Q: The target is a mobilization protein from Pseudomonadota.

Target sequence: MTMSQLTPELEALMKKRAQLDARIQNLKAKESSQQRKDDTRRKILVGSYILDKNQKAGTLEKIIQELDKFLSKPNDRALFDLPPRDEKASSQPETV

Starting minibinder: SGEDRALDAELDDVITQIIDVLDQLEMKGNTEYTSAAIYLAAKIIVMSKNGRHRESVRAAKAVLRFLQRVLAQ

The predicted pose of the binder on its target:
Amino acid sequence: MTMSQLTPELEALMKKRAQLDARIQNLKAKESSQQRKDDTRRKILVGSYILDKNQKAGTLEKIIQELDKFLSKPNDRALFDLPPRDEKASSQPETV
Amino acid sequence: SGEDRALDAELDDVITQIIDVLDQLEMKGNTEYTSAAIYLAAKIIVMSKNGRHRESVRAAKAVLRFLQRVLAQ
């Protein structure tokens, strides 16, 4: 094997390795993407179950009350017709 | 009925596409509409379970179309 023949062989092997590395990264990205999509679907399904159960049982107001305690971001609160949260008030103890 | 099952399958497909677009938006750093889309998708599933199948598919497609326009920006 001459140096001129060895150089093309090395370049071919490096190209194959780069192709395999790219495929591995693509597979890892696809796995991560699928995990996120599954999480989103779980949220949708759990949400639909809770909404269905409470709409039929008449407890939707109770869930909104719990969300009022849980949600802090103004845009999130607005989705449920909740007033913006006062950060000073949220640090105060409950009163009678 | 067979029409109801076909509409439910169509709804599932549209919700899958919504999930796909939400993930693509997240990969581009845009989660601005994610919580609202999840909530709407959940309500749309309830609409379908209450017998409003055609209406649920139309609503899901409207959400999908909006998210696709956001993605294209």
């Amino acid at each position: 094997m001459t140096m001129s023949q060895l150089t093309p062989e090395l370049e071919a092997l490096m190209k194959k390795r780069a192709q395999l590395d790219a495929r591995i990264q693509n597979l890892k990205a696809k796995e991560s993407s699928q995990q996120r999509k599954d999480d989103t679907r779980r949220k949708i399904l759990v949400g639909s179950y809770i909404l269905d159960k409470n709409q039929k049982a008449g407890t939707l107001e109770k869930i909104i009350q719990e969300l009022d305690k849980f949600l802090s971001k103004p845009n999130d609160r607005a989705l449920f017709d909740l007033p913006p949260r006062d950060e000073k008030a949220s640090s105060q103890p409950e009163t009678v | 009925s067979g029409e109801d099952r076909a509409l439910d399958a169509e709804l599932d497909d549209v919700i899958t596409q919504i999930i796909d677009v939400l993930d693509q938006l997240e990969m581009k750093g845009n989660t601005e509409y994610t919580s609202a889309a999840i909530y709407l998708a959940a309500k749309i599933i309830v609409m379908s379970k209450n017998g409003r199948h055609r209406e649920s598919v139309r609503a899901a497609k409207a959400v999908l179309r909006f998210l696709q326009r956001v993605l294209a920006q």

A: Every structure and binding effect discussed here is a computational prediction, not a measurement.

Q: V46, in the binder's second helix, rests against the target's S48 and D52. Is V46H affinity-enhancing, affinity-reducing or neutral?

A: Strongly affinity-reducing, by prediction, so the starting design remains the template. The mutant has no reliably modelled pose. A larger, more polar ring may fit poorly where valine sits.

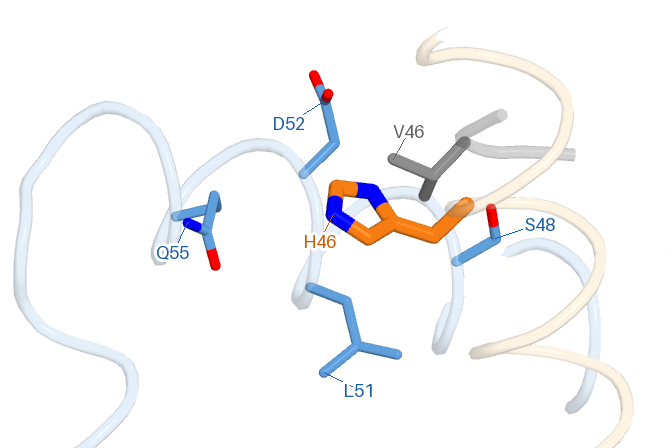
V46H, with the old side chain in gray, the new in orange, and target S48, L51, D52 and Q55 in blue. In every panel, a dashed line is a polar contact in that particular model; the text goes by what most predictions agree on, which may be fewer bonds.

Q: Binder E26, in the first helix, only grazes target R36. Is E26K worse at binding than the template?

A: Yes, it is predicted to be far worse, with no trustworthy placement on the target. Although the original contact is slight, reversing the charge may create repulsion from R36 and its basic neighbours.

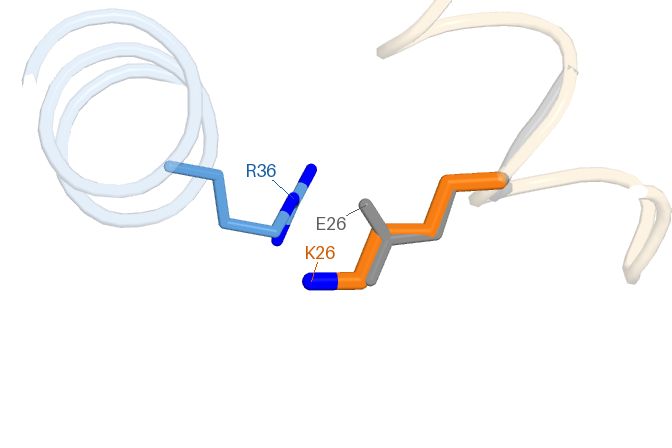
E26K, laid onto the template's pose, beside target R36.

Q: D20, in the binder's first helix, forms a salt bridge with target K37. How does D20N compare with the template?

A: It probably matches it, and the template stays. Asparagine hydrogen-bonds to K37 in the model, which may make up for the lost charge pair.

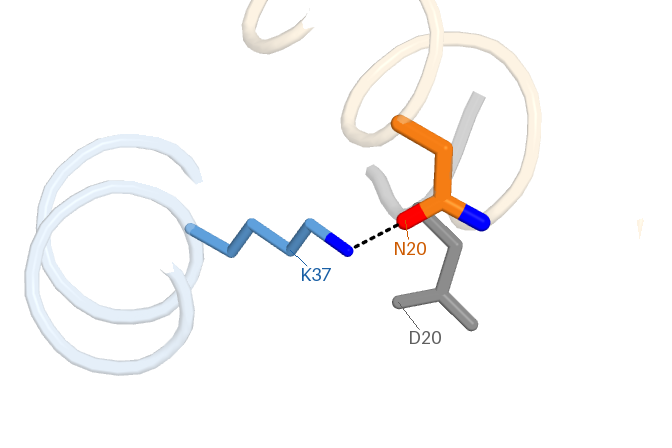
D20N beside target K37.

Q: On the same helix, I19 nestles among the target's K37, T40, R41 and I44. Is I19Y going to bind worse?

A: Yes, much worse, according to the prediction. No convincing complex emerges. Tyrosine is probably too bulky for the space isoleucine fills against the target helix.

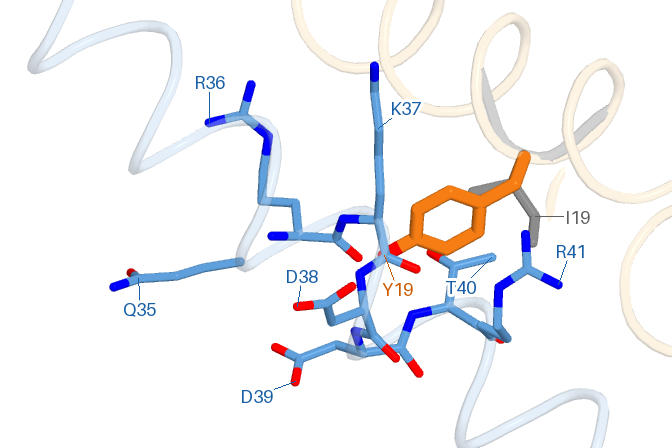
I19Y, laid onto the template's pose, with target residues Q35 through R41.

Q: Back at binder V46, which lies against target S48 and D52, would V46K bind better or worse than the template?

A: Far worse is the expectation, and its pose is uncertain. Lysine could in principle pair with D52, but this result and the histidine one suggest that the spot prefers a compact, nonpolar side chain.

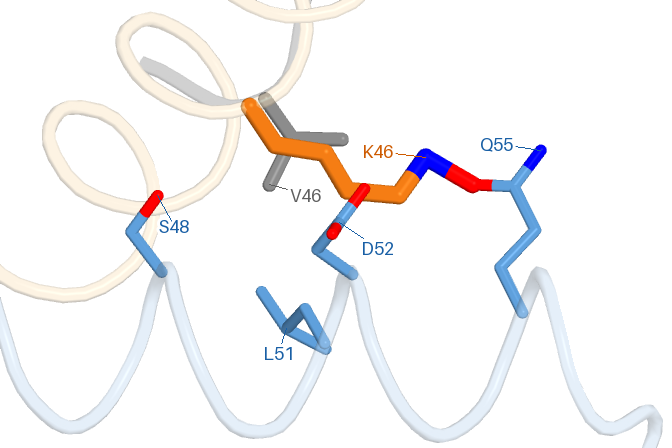
V46K with target S48, L51, D52 and Q55.

Q: How would you classify D20P, which replaces the binder aspartate paired with target K37?

A: As sharply reducing predicted affinity, with no dependable pose. Since asparagine is tolerated, lost charge is an unlikely explanation. Proline lacks a backbone amide hydrogen and probably disrupts the first helix, besides offering K37 no polar side chain.

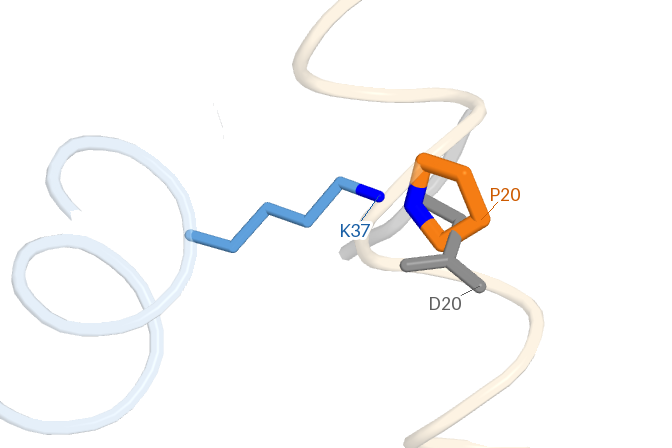
D20P, laid onto the template's pose, near target K37.

Q: Y39, in the binder's second helix, leans on target L51 and F80. Is Y39W a weaker binder than the template?

A: No, they are predicted to be comparable, and tyrosine stays. Tryptophan keeps the L51 contact but loses F80, so a larger ring seems to add nothing at this hydrophobic patch.

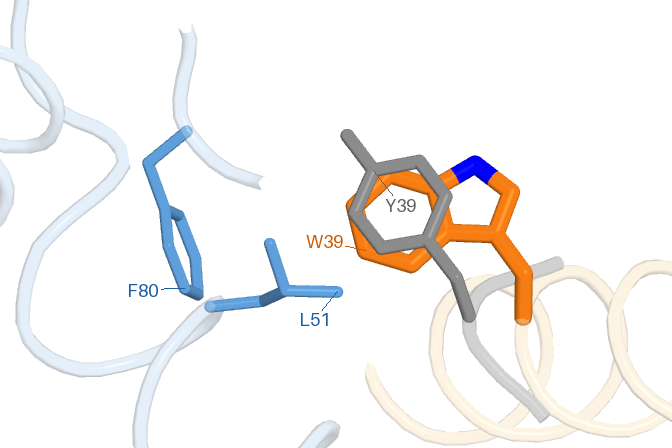
Y39W with target L51 and F80.

Q: One turn along, binder K43 just brushes target L51. What does K43I do?

A: It probably underperforms the template. Isoleucine also only brushes L51, so the contacts don't explain the drop.

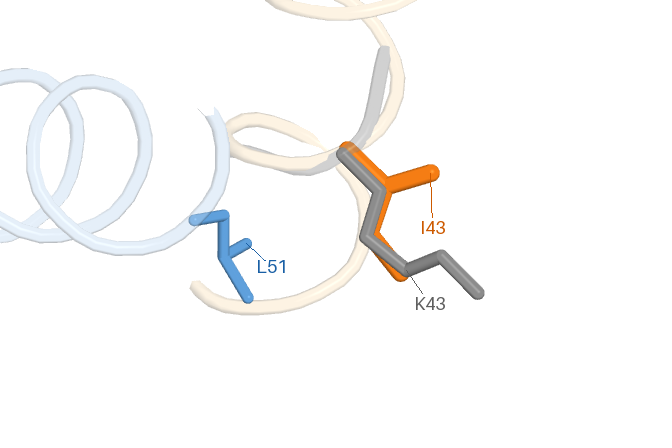
K43I beside target L51.

Q: A36, early in the binder's second helix, touches target L79. Is A36S going to bind worse?

A: No, it is predicted to bind better, and this mutant becomes the template. The serine has no consistent contact with the target in this model, which leaves the gain unexplained.

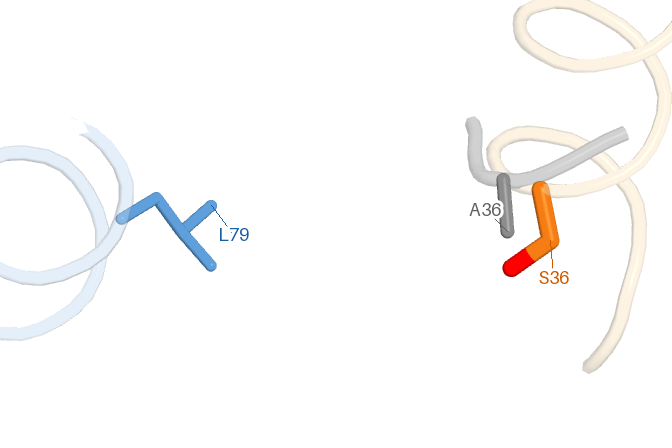
A36S beside target L79.

Q: Binder A42, in the second helix, sits against target G47 and S48. Would A42S bind better or worse than the new template?

A: Neither: computed binding is about the same, and alanine stays. Serine keeps both contacts and adds a hydrogen bond to the backbone of target I44. That bond may only repay the cost of taking a hydroxyl out of water.

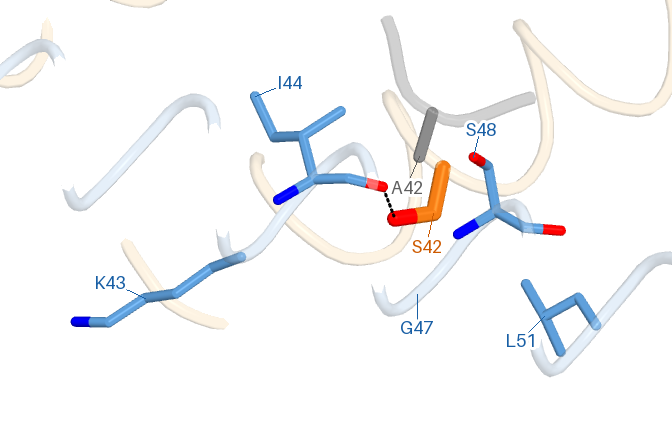
A42S with target K43, I44, G47, S48 and L51.

Q: Farther along that binder helix, N50 lightly touches target D52, Q55 and K56. Does N50V raise affinity, lower it or leave it alone?

A: It is predicted to be neutral and isn't carried forward. Valine makes no lasting target contact, suggesting that those light touches contribute little to this template.

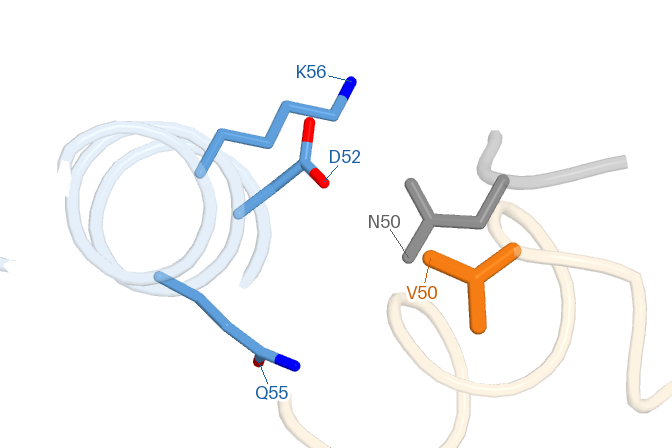
N50V with target D52, Q55 and K56.

Q: With A36S in place, binder D20 still forms its salt bridge to target K37. Is D20N worse in this background?

A: No, the two are again comparable in the prediction, and aspartate is kept. Asparagine once more hydrogen-bonds to K37, so a neutral polar partner appears sufficient.

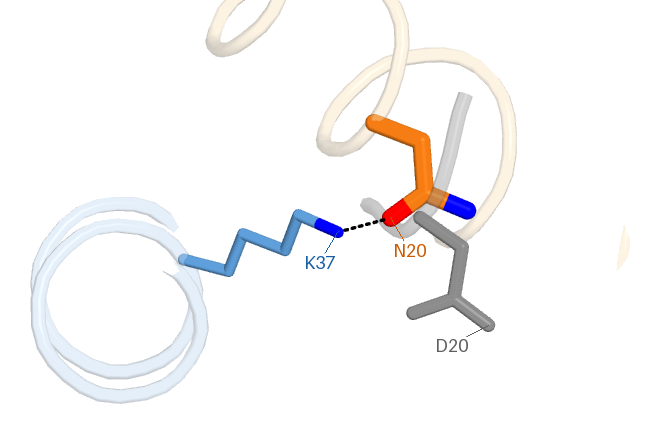
D20N with target K37.

Q: How does I19D affect the binder, given that isoleucine's contacts with target K37, T40, R41 and I44?

A: It is expected to fall short of the template. Aspartate only skims those residues, and the nearby positive charges apparently don't compensate for lost packing. Together with I19Y, this suggests that both size and nonpolar character matter here.

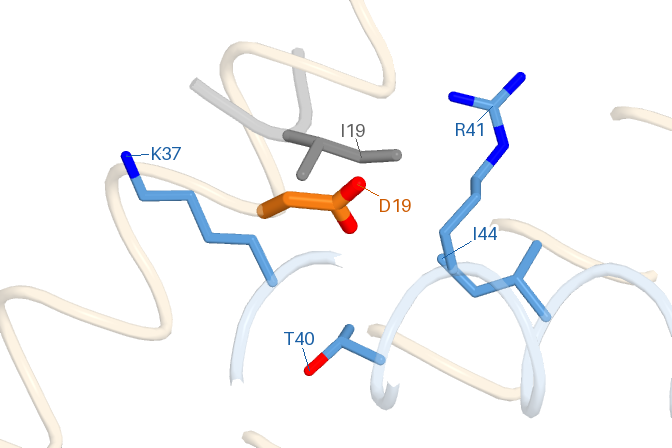
I19D with target K37, T40, R41 and I44.

Q: K49, in the binder's second helix, lies against target D52. Is K49Q going to weaken binding?

A: No, the two are modelled as binding about equally, and the template is unchanged. Glutamine scarcely reaches D52, so that contact is probably dispensable.

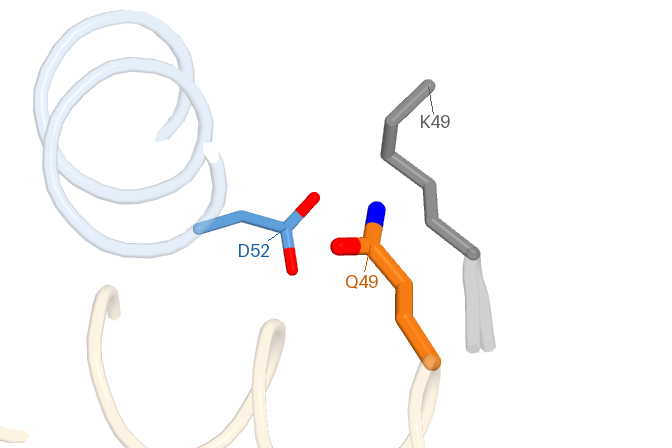
K49Q beside target D52.

Q: Binder A41, also in the second helix, contacts target I44. Would A41L bind better or worse?

A: About the same, by prediction, so the substitution isn't kept. Leucine meets the same I44. There seems to be room for the extra bulk, but it finds no new partner.

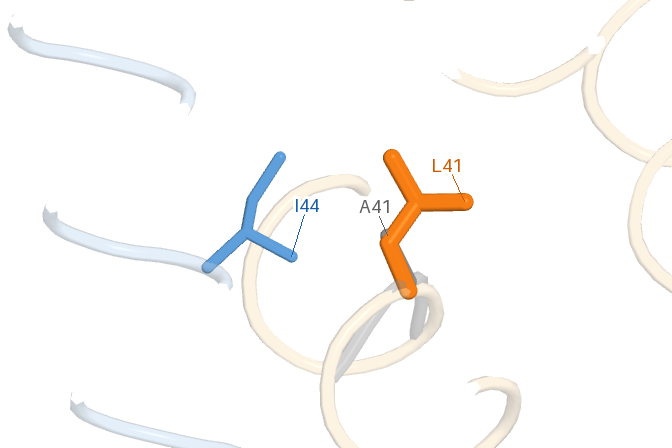
A41L beside target I44.

Q: In the current template, binder Y39 rests on target L51. Is Y39L affinity-enhancing, affinity-reducing or neutral?

A: It is predicted to be strongly affinity-enhancing, and becomes the template. Leucine settles against target D76, L79 and F80. Elsewhere, the backbone of binder E32 gains a hydrogen bond to target K73, and binder S35 gains hydrogen bonds to target K73 and D76. Being smaller than tyrosine or tryptophan, leucine may let this end of the helix sit closer to the target.

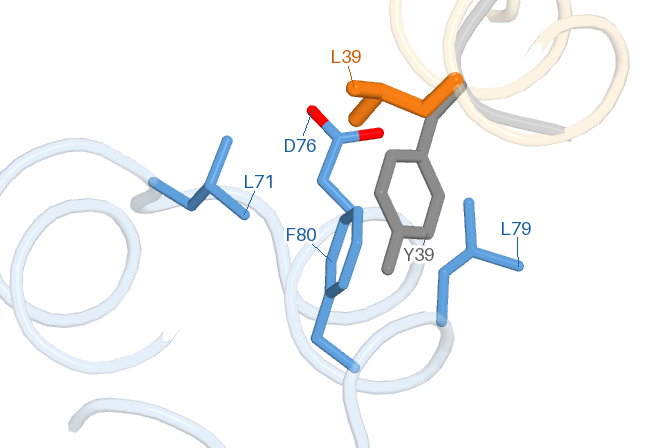
Y39L, with the old binder laid onto the new pose, among target L71, D76, L79 and F80.

Q: Which design is best overall?

A: The one carrying A36S and Y39L, which has a confidently modelled interface and is predicted to bind far better than the start.

Final sequence: SGEDRALDAELDDVITQIIDVLDQLEMKGNTEYTSSAILLAAKIIVMSKNGRHRESVRAAKAVLRFLQRVLAQ

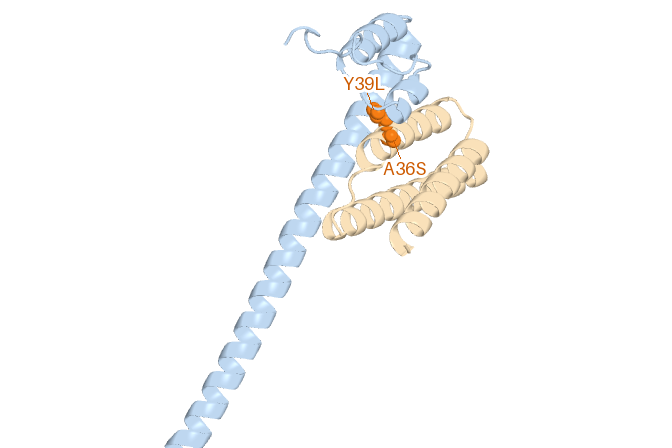
The final complex, with the target in pale blue, the binder in pale orange, and the side chains changed by A36S and Y39L as orange spheres.

Q: What does this target want from a binder?

A: The predictions favor a closely fitted nonpolar core with polar contacts around it. On the binder's first helix, I19 supplies a medium-sized hydrophobic side chain. Around it, binder D12 and T16 engage target R41, binder D20 pairs with target K37, and binder D23 meets target S33 and R36. Acidic or polar residues suit this basic stretch, and asparagine serves about as well at position 20.

On the second helix, binder I38, A41, A42, I45 and V46 cover the target helix from T40 to D52, with compact valine preferred at 46. Leucine is favored over large aromatics at binder position 39, facing target L79 and F80. Serine is favored at 36, and in the final model both it and binder S35 hydrogen-bond to target D76. Binder positions 41, 42, 49 and 50 each tolerate the substitution tried, without gain.

The predictions argue against tyrosine or aspartate at binder position 19, proline at 20, lysine at 26, isoleucine at 43, and histidine or lysine at 46.